Modelled mutations in a nanobody against the BRCT domain of DNA ligase 4

The target was the BRCT domain of DNA ligase 4 from Cryptococcus neoformans var. neoformans serotype D: DEDRIFYHLAFYIDTAKNAAVNGLESSSPSFDTQERLVKVEKLLIENGGRVARSISDPKLTHIIMDDEDSRRYVELTRKTAMPKRKHIVTPKWVEDCVDEETLLDEDLYKP

The starting binder was a nanobody (VHH) of 120 residues: QVQLQESGGGLVQPGGSLRLSCAASGSFLSKSVVGWYRQAPGKQREQVATILRRGRTLYADSVKGRFTISRDNAKNTVYLQMNSLKPEDTAVYYCNARLRLSSGGHLESWGQGTQVTVSS

Structure prediction before any mutation:
Amino acid sequence: DEDRIFYHLAFYIDTAKNAAVNGLESSSPSFDTQERLVKVEKLLIENGGRVARSISDPKLTHIIMDDEDSRRYVELTRKTAMPKRKHIVTPKWVEDCVDEETLLDEDLYKP
Amino acid sequence: QVQLQESGGGLVQPGGSLRLSCAASGSFLSKSVVGWYRQAPGKQREQVATILRRGRTLYADSVKGRFTISRDNAKNTVYLQMNSLKPEDTAVYYCNARLRLSSGGHLESWGQGTQVTVSS
């Protein structure tokens, strides 16, 4: 639906499960971080977003990741640079977009 | 069609302060997510501050602690107080507003910009 907040957008959500499936380096994120990322997945789907299973999805637009993992940020930036750079943002961006009922600029939500 | 008007720019010495204003008619800004952006010559436009409709504020790391965004709904105005200005803050500053429409879409509006120059 063209009026949905995340219409036409595709998201990779960097849960521990998704990271393992995609061959990303191991990390030990907190339980609360993982729970928040799972909740964000639901918010994205409910508001018109598509959740991508692979970081190699050619239509991928956004990456949602924990705000305190600088090594993972570098890894994801490098592995998803092609064909077009993706927006890498924290879960707070999704939560604020939903709360504000509008798509917010990503720039101040970088990890 | 609503127009945003920035004002308050100028020339200031390093360490000085300026207050930028973004004004619109009616209640447009009180219903909007409002942001300040800046663009220096030869650089890409960057977002420096945002105020959400519910009042939460966000800042770029380069301006945290020095810049404050605020909203005065009675005056339909959003402000950017800029303290401890540095030469690297020199740029054209733009106000941006996004209004959620009752029909489920949104409008976005930009101001024309106001020049801020920080030089000794």

Numbering runs sequentially along each chain and follows no antibody scheme. The site on the target comprised helical Lys92, Asp96 and Glu100, a loop stretch between Glu101 and Tyr109, and nearby Asp3. It was strongly acidic, but also offered the hydrophobic side chains of Leu104, Leu108 and Tyr109. The nanobody met it mainly through CDR2, helped by CDR1, CDR3 and the framework.

All structures and outcomes were computed, and none was measured. Each mutant was compared with the parent sequence, meaning the best design up to that point.

The first mutant carried T50V and L52R, both in CDR2. Thr50 had only grazed target Leu108, whereas Leu52 had packed against target Asp96, Glu100 and Leu104. The mutant was predicted to bind far worse. It could not be placed reliably on the target, so its contacts were unknown, but arginine may have been too long and polar for the space leucine filled.

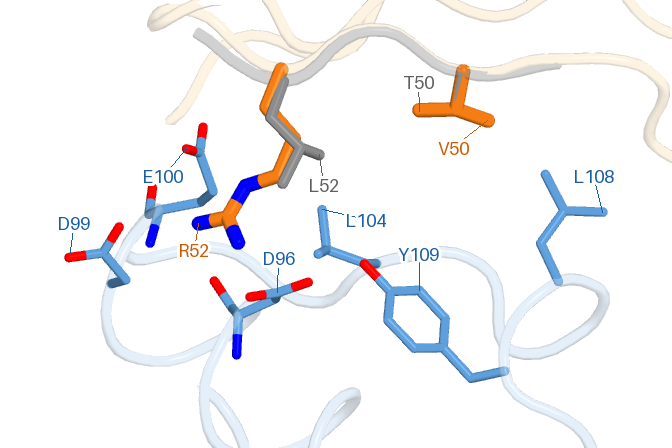
L52R and T50V laid onto the parent's pose near target Asp96, Glu100, Leu104 and Leu108, with old side chains gray, new ones orange and target residues blue. The close-ups each come from a single predicted structure, whose polar contacts are dashed; the description keeps to bonds found in a majority of the models.

L52I was then paired with L58I, which altered a CDR2 leucine lying against target Leu108 and Tyr109. The modelled interface deteriorated sharply, and no dependable pose emerged. Both mutations preserved hydrophobicity and size, suggesting that shape mattered at one or both positions, since isoleucine branches closer to the backbone.

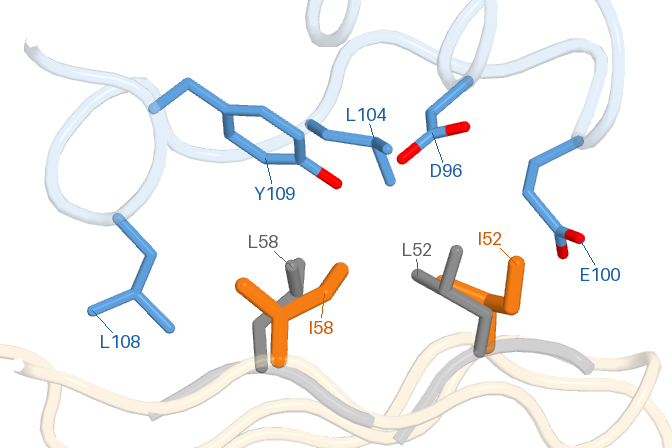
L52I and L58I with target Asp96, Glu100, Leu104, Leu108 and Tyr109.

V33T and L52Y changed two residues that both touched target Glu100 and Leu104, the valine from CDR1. The modelled interaction became much weaker, leaving the binder's position uncertain. Added hydroxyl groups or the bulk of the ring may have disrupted their shared packing.

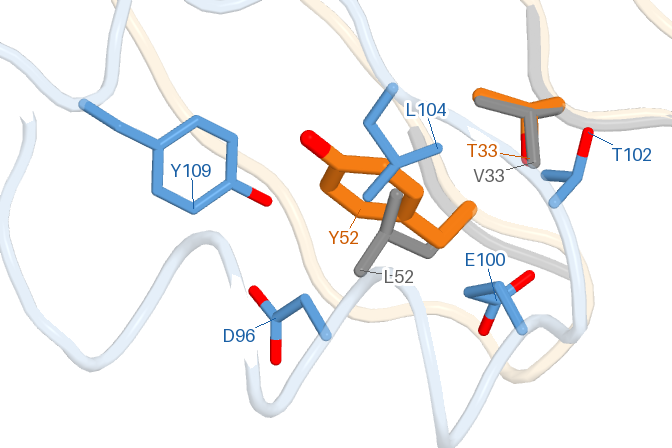
L52Y and V33T laid onto the parent's pose near target Asp96, Glu100 and Leu104.

L52W came with R56N. In CDR2, Arg56 had formed a salt bridge with target Asp96 while resting against the like-charged Lys92. Predicted binding was far worse, again without a trustworthy pose. Tryptophan might have crowded the helix, although loss of the salt bridge could also have contributed.

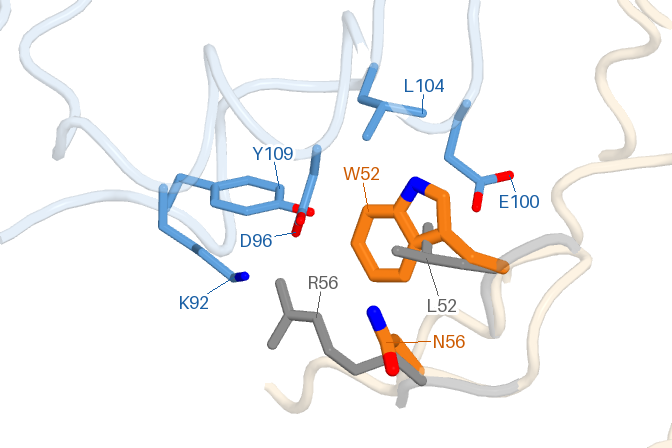
L52W and R56N laid onto the parent's pose near target Lys92, Asp96 and Glu100.

R53N and R54D replaced adjacent CDR2 arginines. Arg53 had gripped target Glu100 through packing, a salt bridge and hydrogen bonds involving both backbones, and Arg54 had paired with target Asp99. The mutant was predicted to bind more weakly. Asn53 still hydrogen-bonded to Glu100, but both salt bridges were gone and Asp54 sat near that glutamate, probably repelling it.

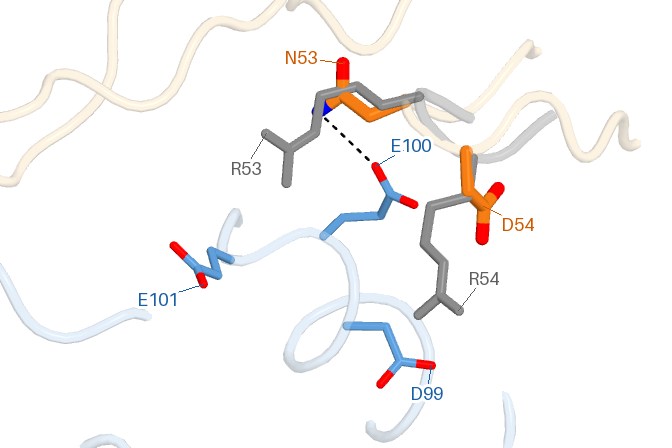
R53N and R54D with target Asp99, Glu100 and Glu101.

R54Y, at the arginine paired with target Asp99, was combined with G104K, at a CDR3 glycine that brushed target Asp3. The modelled interaction was essentially unchanged. Tyr54 only skimmed target Glu100, and Lys104 came no closer to engaging Asp3. The salt bridge to Asp99 thus appeared dispensable.

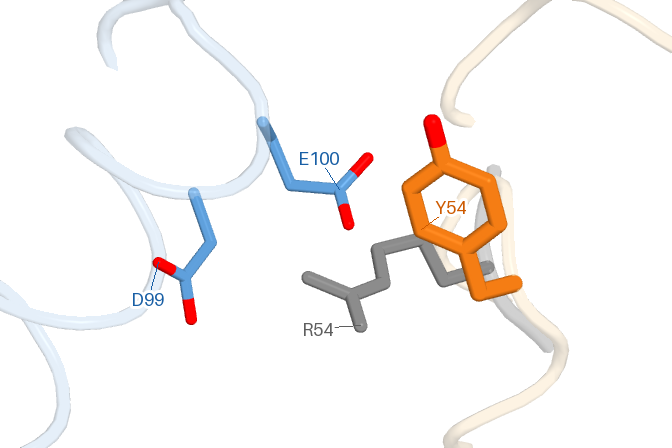
R54Y with target Asp99 and Glu100.

R54K was tested with R100Y. In CDR3, Arg100 had packed against target Glu101 and hydrogen-bonded to its backbone. The modelled interface deteriorated. Lys54 kept the salt bridge to target Asp99 and added hydrogen bonds, while Tyr100 lay against target Glu101 and Thr102 without the backbone bond. Losing that bond and a positive charge was the likelier cause, though it was not isolated.

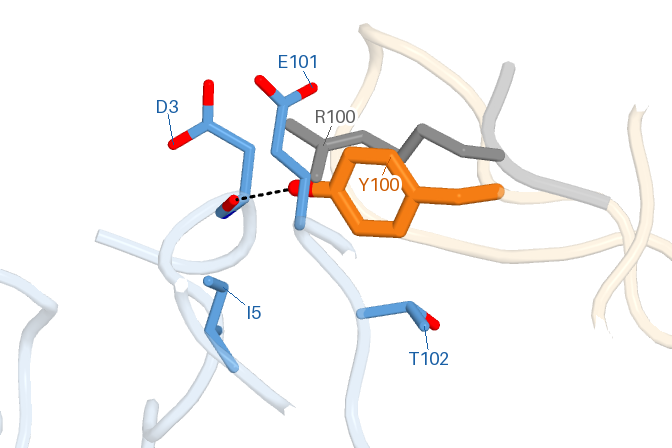
R100Y with target Asp3, Glu101 and Thr102.

L52K and R98N altered the leucine beside the target helix and a CDR3 arginine that hydrogen-bonded to the backbone of target Leu103. This mutant was predicted to bind much more weakly. With no reliable pose, the loss could not be apportioned between poorer packing and the removal of a positive charge near the acidic loop.

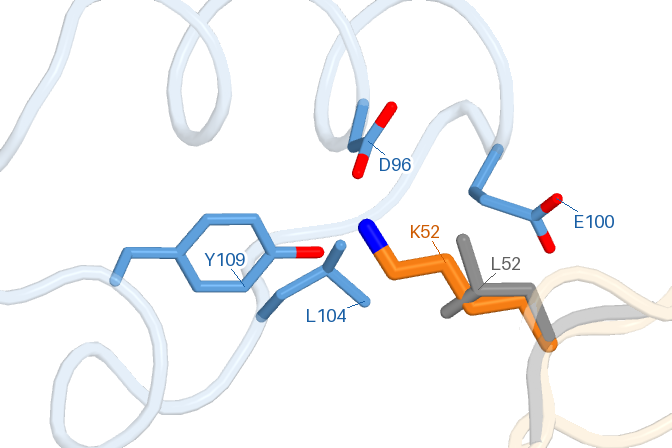
L52K laid onto the parent's pose near target Asp96, Glu100 and Leu104.

L52F and L58P replaced the leucines that together covered target Leu104, Leu108 and Tyr109. The modelled interaction weakened greatly, and the binder found no convincing placement. The phenyl ring may have fitted poorly, and proline could have distorted the strand leaving CDR2.

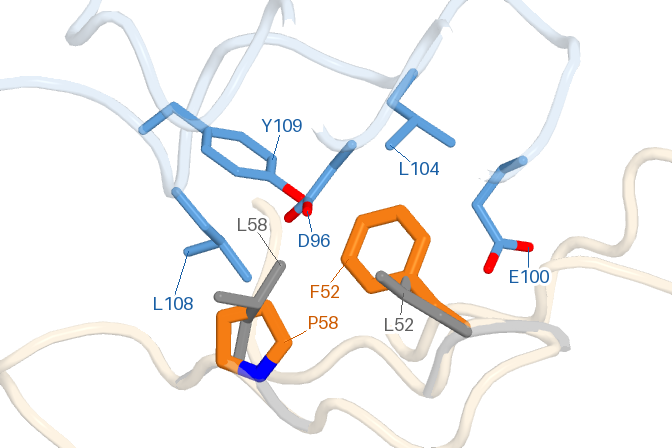
L52F and L58P laid onto the parent's pose near target Leu104, Leu108 and Tyr109.

R54S shortened the partner of target Asp99, and L101M changed a CDR3 residue with no persistent target contact. The mutant was predicted to bind better and became the parent sequence. Ser54 lightly touched target Glu100, Met101 stayed clear of the target, and binder Arg56 no longer packed against target Lys92. These contacts did not readily explain the gain.

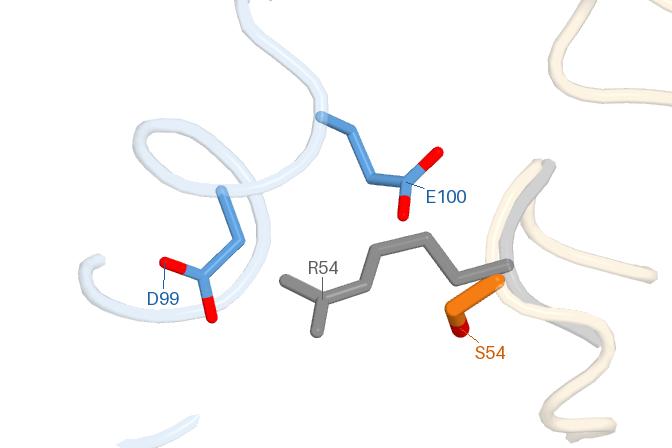
R54S with target Asp99 and Glu100.

On this parent, L52K was combined with G104K, changing the leucine at the target helix and the glycine near target Asp3. Predicted binding fell steeply, with no credible pose. Because G104K had been tolerated earlier, the lysine at position 52 was the more probable cause.

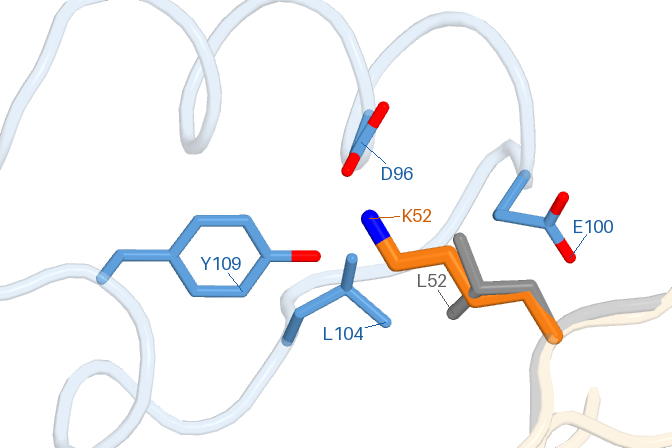
L52K laid onto the parent's pose near target Asp96, Glu100 and Leu104.

T50F and L52R enlarged the threonine at the edge of target Leu108 and replaced the leucine against target Asp96, Glu100 and Leu104. The modelled interface was far worse, and the pose remained unresolved. Two bulkier side chains so close together may have overfilled the space.

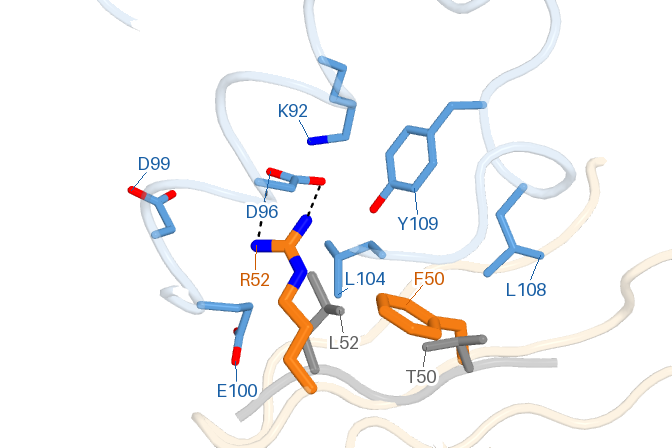
L52R and T50F with target Asp96, Glu100, Leu104, Leu108 and Tyr109.

R53N and L58I were next combined, at the residues contacting target Glu100 and target Leu108 and Tyr109, respectively. The mutant was predicted to bind worse. Ile58 preserved both contacts, but Asn53 held Glu100 only through its own backbone, and binder Leu52 slipped off target Asp96. A new backbone bond from framework Gln47 to target Asp107 apparently did not compensate for the weakened hold on Glu100.

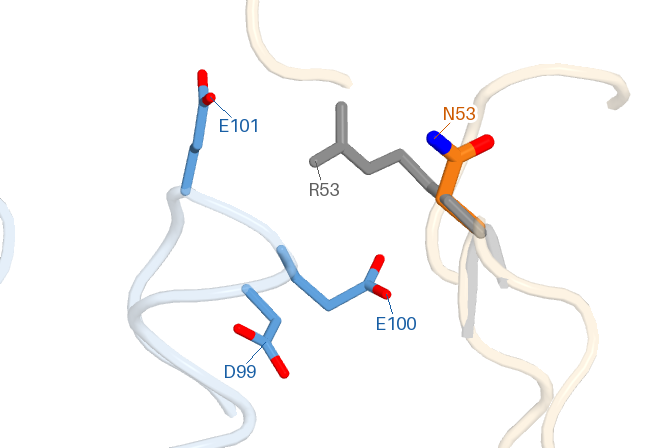
R53N with target Asp99, Glu100 and Glu101.

T50I and R56Q changed the threonine grazing target Leu108 and the arginine that bridged to target Asp96 close to Lys92. The modelled interaction grew stronger, and both mutations were carried forward. Ile50 packed against Leu108, and Gln56 hydrogen-bonded to Lys92. Added hydrophobic contact and relief of charge repulsion plausibly outweighed the lost salt bridge, along with the packing lost between binder Gln47 and target Asp105 and between binder Leu52 and target Leu104. Neither mutation could be credited alone.

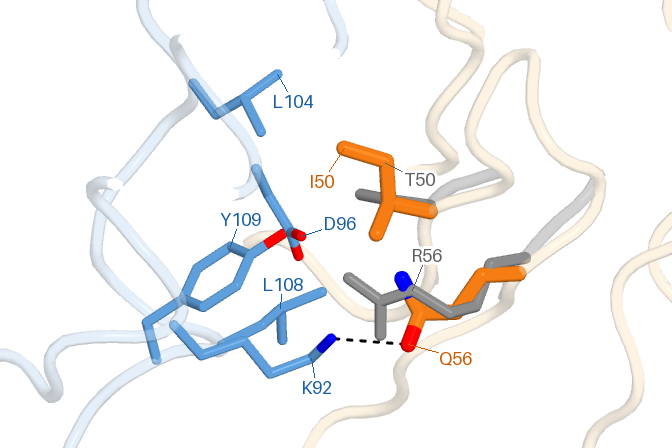
R56Q and T50I with target Lys92, Asp96 and Leu108.

R53H and S54N both faced target Glu100, which Arg53 held closely and Ser54 only brushed. Arg53 by now also reached the backbone of target Asp99. The modelled interface deteriorated. His53 retained packing and hydrogen bonds with Glu100, and Asn54 added little. Histidine is shorter and mostly neutral, and its loss of the salt bridge and the bonds to the target backbone probably mattered.

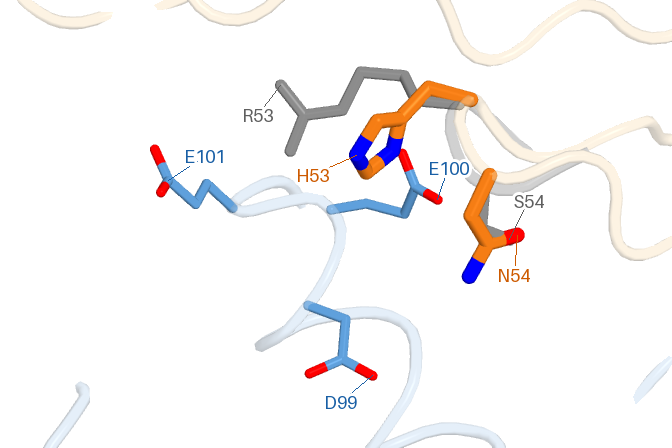
R53H and S54N with target Asp99, Glu100 and Glu101.

Q56L replaced the hydrogen-bonding partner of target Lys92, while G105L replaced a CDR3 glycine in faint contact with target Asp3. Binding was predicted to be weaker. Leu56 scarcely reached target Lys92 and Asp96, and Leu105 made no lasting contact. A nonpolar side chain probably suited this charged part of the helix poorly.

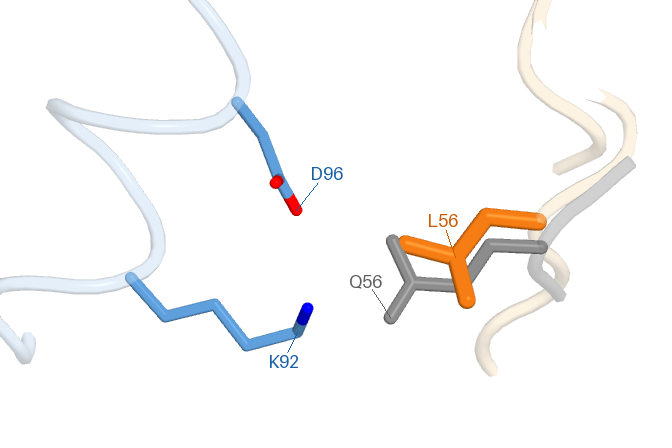
Q56L with target Lys92 and Asp96.

R53K and G105Y altered the arginine on target Glu100 and the same glycine near target Asp3. Predicted binding stayed about the same, and the parent sequence was retained. Tyr105 had no stable contact. Lys53 lacked the salt bridge but kept the packing and both backbone hydrogen bonds with Glu100, suggesting that a long, basic side chain mattered more than the ion pair itself.

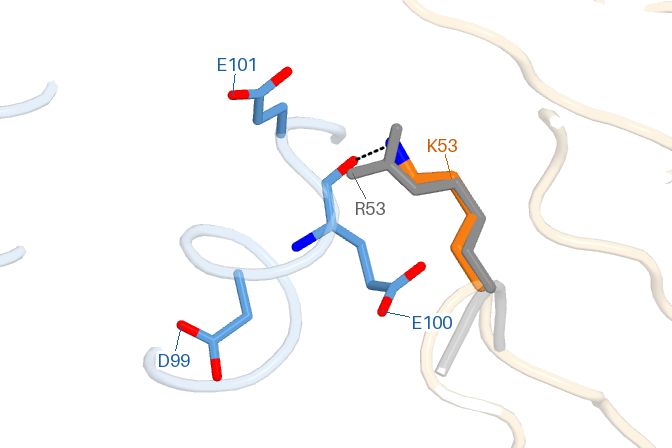
R53K with target Asp99, Glu100 and Glu101.

I50F and L52K changed the isoleucine on target Leu108 and the leucine on target Asp96 and Glu100. The mutant was predicted to bind far more weakly. Phe50 reached target Leu104, Leu108 and Tyr109, and Lys52 formed a salt bridge with Asp96. However, Lys52 also approached target Lys92, which lost its bond to binder Gln56. Repulsion or crowding may have outweighed the new contacts.

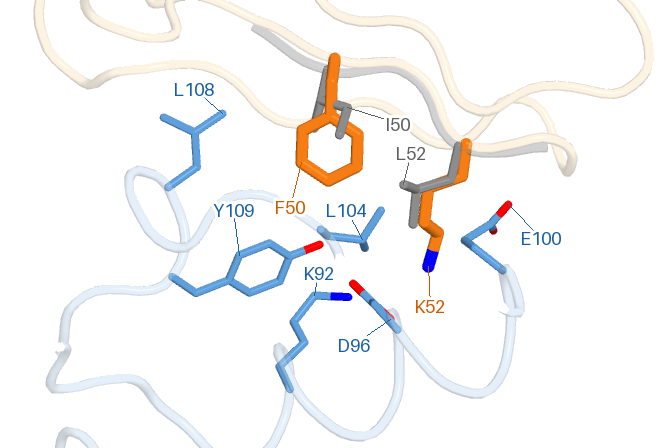
L52K and I50F with target Lys92, Asp96, Leu104, Leu108 and Tyr109.

R98K and S102G both lay in CDR3. In the parent sequence, Arg98 bonded to the backbone of target Leu103 and formed a salt bridge with target Asp105, whereas Ser102 had no regular contact. The mutant was predicted to bind more tightly and was kept. Lys98 preserved the salt bridge and traded the backbone bond for packing against target Thr102, while Gly102 stayed away from the target. In CDR2, Leu52 regained target Leu104, Arg53 exchanged its bond to target Asp99 for one to Thr102, and Ser54 bonded through its backbone to target Glu100. Either mutation may have let the loops settle more closely.

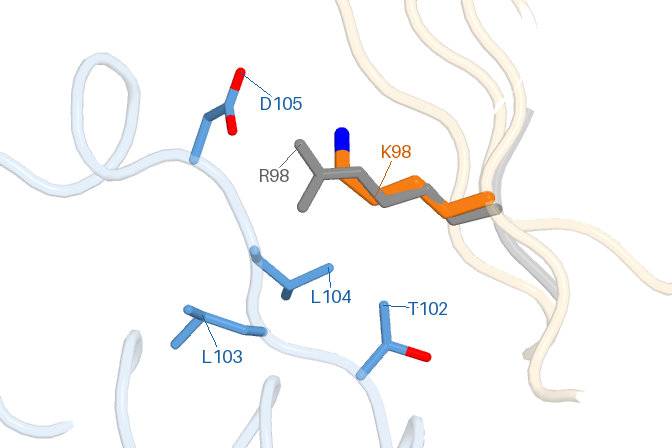
R98K with target Thr102, Leu103, Leu104 and Asp105.

The best design therefore carried T50I, R54S, R56Q, R98K, L101M and S102G. It was predicted to bind far better than the starting nanobody, with a confidently modelled interface, and its sequence was: QVQLQESGGGLVQPGGSLRLSCAASGSFLSKSVVGWYRQAPGKQREQVAIILRSGQTLYADSVKGRFTISRDNAKNTVYLQMNSLKPEDTAVYYCNAKLRMGSGGHLESWGQGTQVTVSS

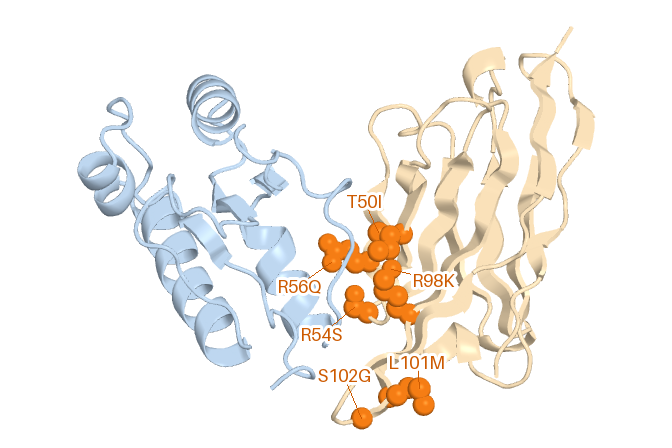
The final complex, with the target pale blue, the binder pale orange and side chains differing from the start as orange spheres.

Overall, the predictions favored a closely fitted aliphatic core, with binder Val33 and Leu52 over target Glu100 and Leu104, Ile50 on target Leu108, and Leu58 on target Leu108 and Tyr109. Leu52 appeared the least replaceable: every mutant that changed it fared far worse, although each also carried a second mutation. Around this core, the models preferred a long, basic residue at position 53 for target Glu100, a neutral hydrogen-bonding glutamine at 56 for target Lys92, and lysine at 98 beside target Asp105, which framework Tyr37 also bonded. Arg100 appeared worth keeping near target Glu101 and Asp3, while serine sufficed at 54.

The predictions disfavored aromatic, basic or beta-branched replacements for Leu52, shorter neutral residues at 53, an acid at 54 and leucine at 56. Despite the acidity of the site, extra positive charge and additional salt bridges did not reliably improve predicted binding.